The target is a carboxymuconolactone decarboxylase family protein from Actinomycetes, possibly just one domain of it: MSRIDIPQSIDEAPVASQPVLKEVNIRLGMLPNVFRLLSNSPTVLKGVVDLQNTLSRVLDANTRHALAMGVTEINGCNYCRTAHSFVAANVGKLSLDEIHLNQAGDSSDPKRAAAVKFGRKVTELRGKVSDEDLQEVRAAGYTDAEVLEIVAFSVQTLMTNFINNLADTDVDFPSVEPTAA

The starting design is a 70-residue minibinder: NKENEEKREEIRELIEVLKNILEQIKEAIKDIRKEKPGSPEWEVSIKYLPFLIKRAQETAEEIKEVIKKL

Folding the sequences together gives this model.
Amino acid sequence: MSRIDIPQSIDEAPVASQPVLKEVNIRLGMLPNVFRLLSNSPTVLKGVVDLQNTLSRVLDANTRHALAMGVTEINGCNYCRTAHSFVAANVGKLSLDEIHLNQAGDSSDPKRAAAVKFGRKVTELRGKVSDEDLQEVRAAGYTDAEVLEIVAFSVQTLMTNFINNLADTDVDFPSVEPTAA
Amino acid sequence: NKENEEKREEIRELIEVLKNILEQIKEAIKDIRKEKPGSPEWEVSIKYLPFLIKRAQETAEEIKEVIKKL
Repeated sequence: MSRIDIPQSIDEAPVASQPVLKEVNIRLGMLPNVFRLLSNSPTVLKGVVDLQNTLSRVLDANTRHALAMGVTEINGCNYCRTAHSFVAANVGKLSLDEIHLNQAGDSSDPKRAAAVKFGRKVTELRGKVSDEDLQEVRAAGYTDAEVLEIVAFSVQTLMTNFINNLADTDVDFPSVEPTAA
Repeated sequence: NKENEEKREEIRELIEVLKNILEQIKEAIKDIRKEKPGSPEWEVSIKYLPFLIKRAQETAEEIKEVIKKL
């Protein structure tokens, strides 16, 4: 039950959003509810899609998955949790153990664990991390450029966390969690 | 005419979507075949395949509906 109307089809979305929605649909093979939601504002849709495309190659893929999942748990977005864990499992090929670690702000890879810990602290503290926090992520081997990339990716994740929390976006991804008998 | 050309372009775009889904199905099948049956990874892949098949069926139906309007 979405609190903001979601266009039922690309044709029902604002005309200015339709080319971007078509591009997303072709690229992903699906059109997730969050993009149809965003299409109510062609400007916001374009901005989100462009930022995601620009940041799609920063860091390594597993670190991007970890940040998406770890930051999402700080913000408590059910839609985002389901979407990011589904993509991490099925596209990223992460084990459920690694997914659960990432959601808890950790990783089996110590360097990645430092990145997700840092991204979560940036989220919790609204960017006002301590000198010690910055030293820790640098000591793990992240350059100044990569520190900025961790922050940018974390905030990109937060942006859609907030939008989906506001909208109470209906989940359109399967859960990765086992169904207990 | 212009309306029919727009529909033909829509069909071409939907065919590209369908091609993407079919490639994802192929990869999901490869994962299922190499993963240990019953493992957590295998179970996730087993859930993914019907999701992709449903997406492919929906896309194919959408193509069919656009063709009816030509």

The binder's first helix lies along target residues K22 to M30 and reaches D11 and K93. Its second helix meets the target's M30, F86, N90, L96 and the loop from P174 to E177. Nothing here is measured: all structures and outcomes are computed predictions.

Does N20A/Q24F/Y48Q damage the interface? Yes, predicted binding suffers badly. In the starting design, N20 hydrogen-bonds to the backbone of the target's I26 and R27, Q24 bonds to that of L28, and Y48 rests against the target's F86 and N90. Alanine and phenylalanine side chains cannot make such bonds, and glutamine has no ring. Any of these losses could matter, but the candidate has no reliable pose to inspect.

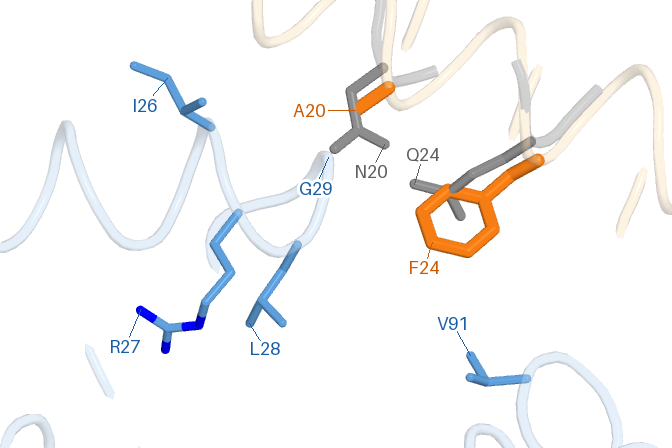
N20A and Q24F near target residues I26 to G29, with old side chains gray, new ones orange and the target's residues blue. In every panel, a dashed line is a polar contact in that particular model; the text follows the consensus of the predictions, so the two can differ.

Does the binder attach better after Q24Y/Y48S? No, it is predicted to attach far less well, with no dependable placement. The same amide and ring are removed, this time with N20 intact, suggesting that the binder needs Q24, Y48 or both.

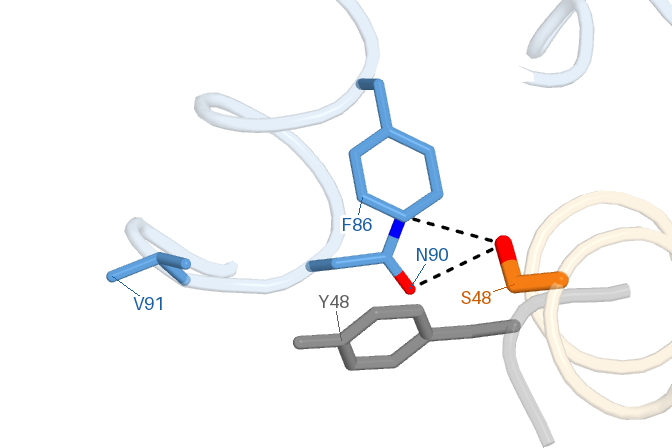
Y48S beside the target's F86, N90 and V91.

How does E10N/E13L/R55N compare with the running best? Its predicted affinity falls far short, and its position is uncertain. The binder's N10 should ease repulsion from the target's D11, but L13 cannot keep the salt bridge to target K22, and N55 offers less reach toward target M30. Their effects cannot be separated.

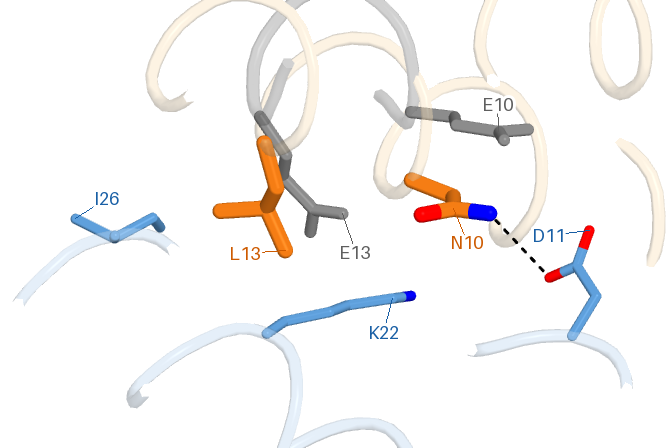
E13L and E10N with the target's D11, K22 and I26.

Is E13R/V44N/Y48W harmful to the interface? Yes, predicted binding suffers, and no trustworthy pose emerges. The binder's R13 puts a positive charge where glutamate paired with target K22. Asparagine replaces a valine that touched the target's L96 and V176, and tryptophan enlarges the ring beside target F86. Repulsion or crowding is plausible, though unproven.

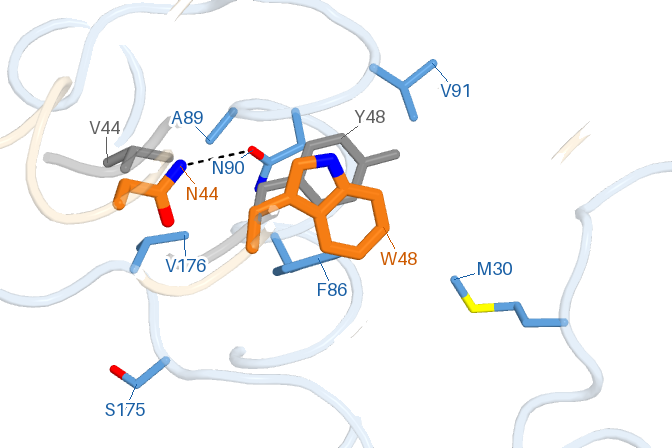
V44N and Y48W among the target's F86, N90 and V176.

Does E41D/V44N/I46V improve attachment? Yes, the model has it attaching better, and it becomes the running best. The binder's E41 only grazed the target, whereas the shorter D41 sits against target S95 and hydrogen-bonds to the L96 backbone. N44 gives up L96, keeps V176 and gains a hydrogen bond to target N90. Position 46 has no lasting contact either way, so the new polar bonds are the likelier explanation.

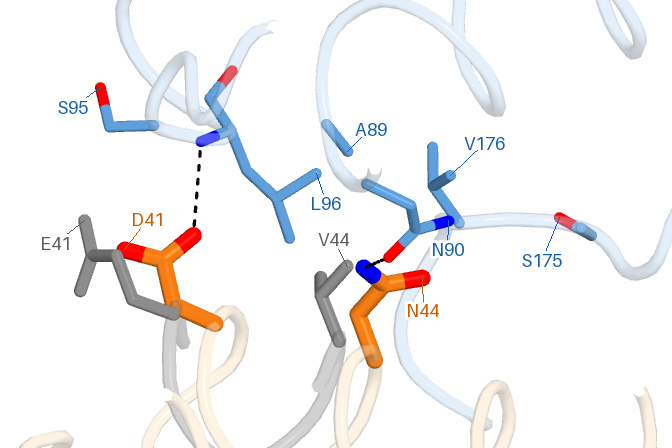
V44N and E41D with the target's N90, S95, L96 and V176.

Where does V17D/K47F/F51I stand against the running best? Far below it in predicted affinity, with no convincing pose. Aspartate brings charge to where the binder's V17 nestled against the target's N25, I26 and G29. Phenylalanine cannot replace K47's hydrogen bonds to the backbone of target S175 and E177. Isoleucine lacks the broad ring that F51 laid against the target's M30, F86 and P174.

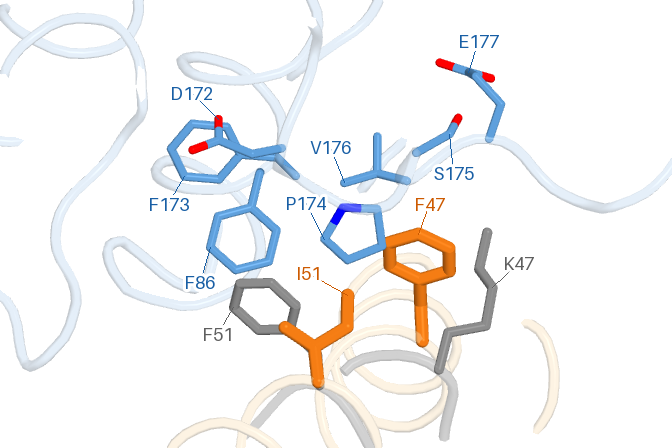
K47F and F51I, overlaid on the earlier design's pose, near the target's F86 and P174 to E177.

Does R55N/E58K damage the interface? No, it likely benefits binding in the model, and both mutations are carried forward. The contacts do not explain why. The binder's R55 leaned on target M30, while N55 merely brushes G29 and M30. Position 58, previously without steady contact, now puts a lysine near the target's like-charged R36.

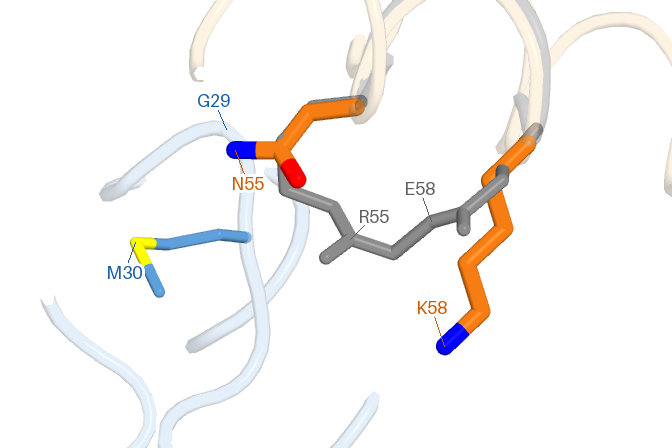
R55N and E58K with the target's G29 and M30.

Does the binder hold on better after E10K/E13D/E27D? Yes, it is predicted to, making this the running best. The binder's K10 turns repulsion from target D11 into a salt bridge, and D27 forms one with target K93, which E27 hardly reached. D13 stays against target I26 but loses the bridge to K22. The new charge pairs seem to outweigh that loss, though neither is tested alone.

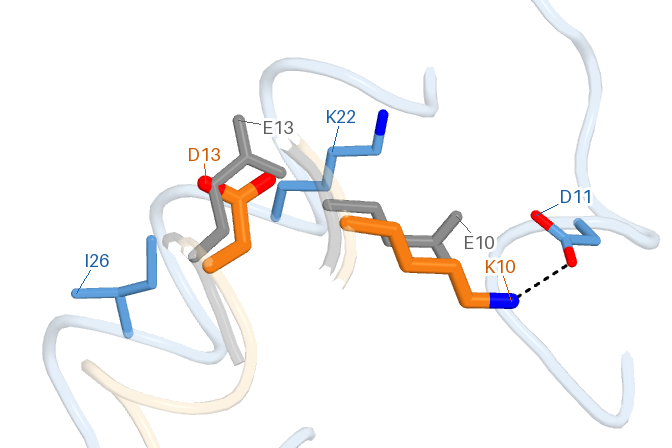
E13D and E10K with the target's D11, K22 and I26.

How does E16Y/D31N/N44Q measure up to the running best? It falls far short in predicted affinity. The binder's Y16 still touches target I26, but neutral N31 loses the salt bridge to target K93. The longer Q44 meets target A89 in place of N90 and V176. The binder's D27 and D41 also lose their holds, suggesting that the disturbance spreads beyond the mutated residues.

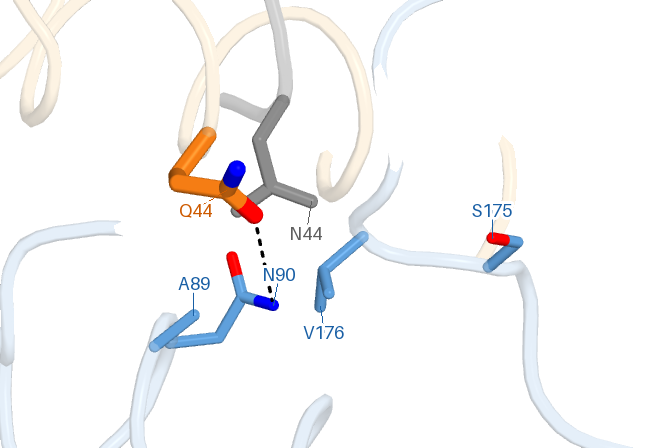
N44Q near the target's A89, N90 and V176.

Does V17S/K47W/Y48F hurt the interface? Yes, modelled binding suffers greatly, and the binder cannot be placed reliably. Serine offers less nonpolar surface to target I26 than valine did, and tryptophan removes the amine that bonded to the target's S175 and E177. Phenylalanine keeps the ring beside target F86 but drops the hydroxyl. No single cause can be picked out.

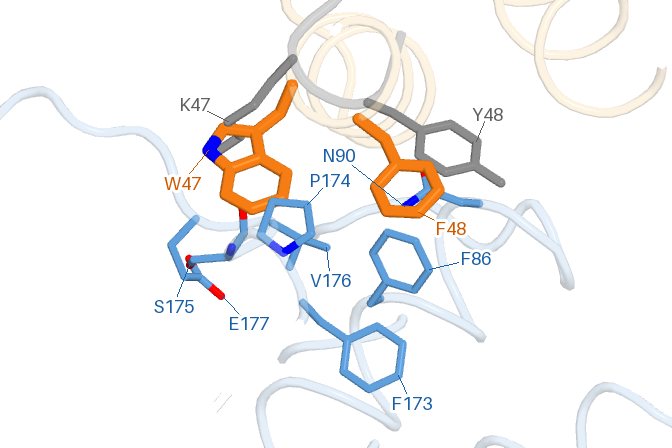
K47W and Y48F, superimposed on the earlier design's pose, near the target's F86, N90 and S175 to E177.

Is attachment any better after E16L/K47Q? No, it is predicted to be about as before, and neither mutation is kept. The binder's L16 lies against target I26, as glutamate did. Q47 loses lysine's backbone bonds and only skims the target's S175, E177 and T179. Either those bonds are dispensable here or the more hydrophobic leucine compensates.

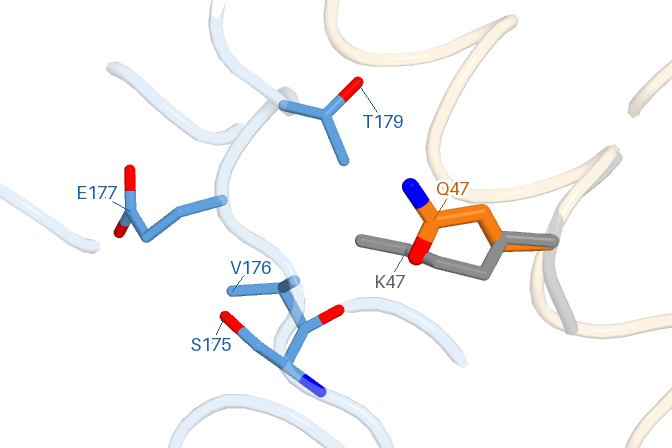
K47Q beside the target's S175, E177 and T179.

How does N20I/D41T/N44H compare with the running best? Its predicted affinity is much lower. The binder's I20 still touches target G29 but cannot bond to the neighbouring backbone. T41 loses hold of the target's S95 and L96, and H44 trades the bond to target N90 for contact with A89. The binder's D27 salt bridge and D31 packing with target K93 go too. Shedding polar anchors on both helices probably accounts for the drop.

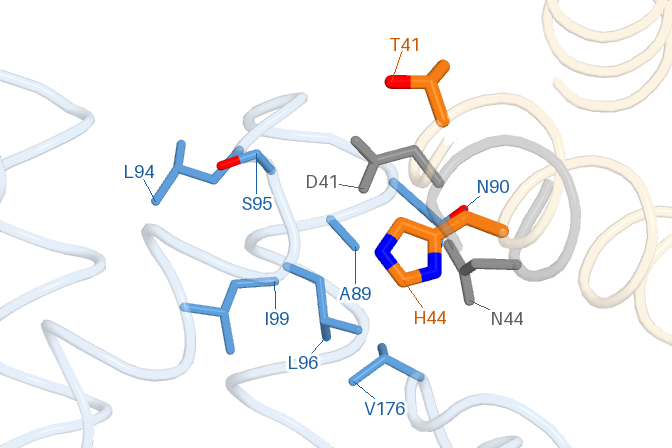
N44H and D41T with the target's A89, N90, S95, L96 and V176.

Does R12K/K47Q weaken the interface? Yes, predicted binding suffers. Binder position 12 has no steady contact with either side chain, while Q47 loses touch with the target's S175 and E177. This points toward K47 being useful, though the similar loss was tolerated alongside E16L, and an indirect effect of R12K remains possible.

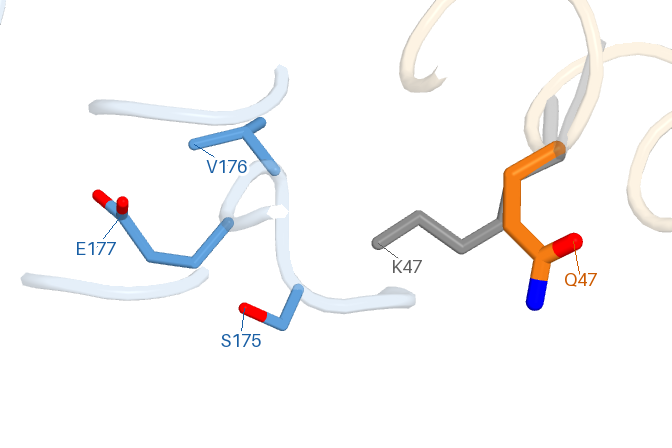
K47Q near the target's S175, V176 and E177.

Does E16N/N20F/Y48L make the binder attach better? No, it is expected to attach far less well. The binder's N16 leaves target I26, and F20 lies against the target's L28 and G29 without asparagine's hydrogen bonds. L48 still meets target F86 and N90. The binder's E43 gains contacts with target P178 and T179, but Q24 loses its backbone bond and the grip on target K93 loosens, suggesting that the first helix is unsettled.

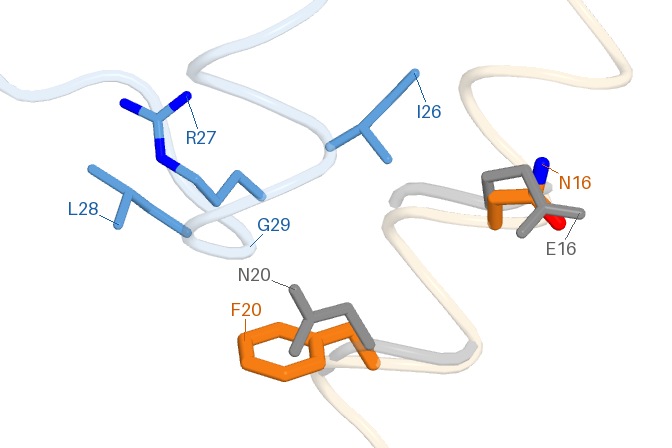
N20F and E16N along target residues I26 to G29.

How does N20S/K34A/K47Q fare against the running best? It falls far short in predicted affinity. The binder's S20 keeps the bond to the backbone of target I26 but loses R27 and G29. Q47 scarcely reaches target S175, and position 34 has no steady contact before or after. Since other K47Q candidates lose less, the shortened side chain at 20 is a reasonable suspect.

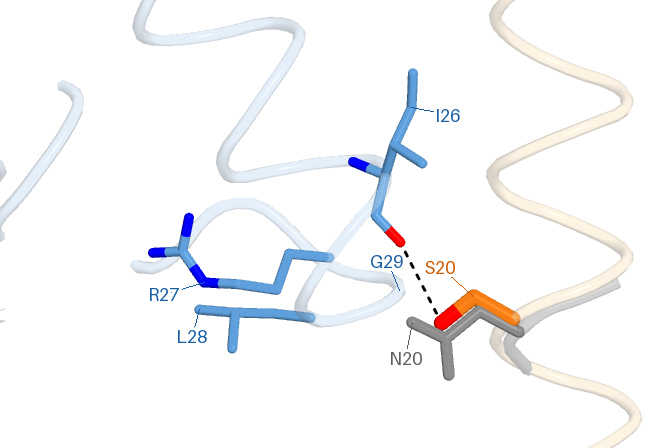
N20S beside target residues I26 to G29.

The best design overall combines E41D/V44N/I46V, R55N/E58K and E10K/E13D/E27D. It is predicted to bind far better than the start, with a confidently modelled interface: NKENEEKREKIRDLIEVLKNILEQIKDAIKDIRKEKPGSPDWENSVKYLPFLIKNAQKTAEEIKEVIKKL

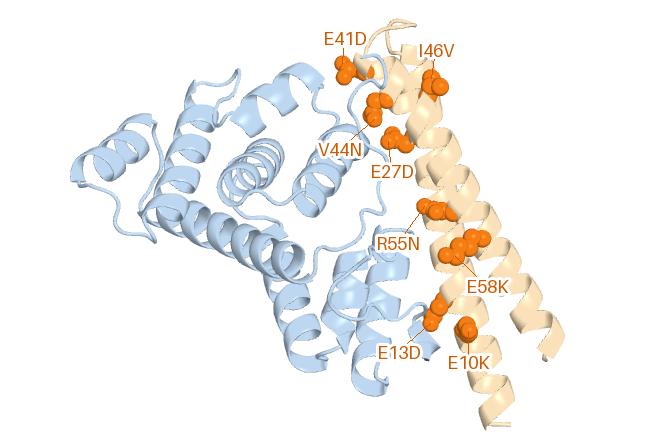
The whole final complex, with the target pale blue, the binder pale orange and side chains that differ from the start as orange spheres.

What does this target want from a binder? On the first helix, the predictions favor amides at N20 and Q24 that bond to the target backbone from I26 to L28, with nonpolar V17 and I21 against target G29. They also favor complementary charges: lysine at 10 for target D11, and aspartates at 27 and 31 for target K93.

On the second helix, they favor short polar side chains, D41 for the target's L96 backbone and N44 for its N90. Aromatic Y48 and F51 cover the patch around target F86, and K47 reaches the backbone of S175 and E177, though the case for it is less firm.

The predictions discourage trading these hydrogen-bonding residues for hydrophobic or bulkier ones, neutralizing D31, or replacing V17, Y48 or F51. Because mutations always come in groups, each preference for an individual position remains an inference.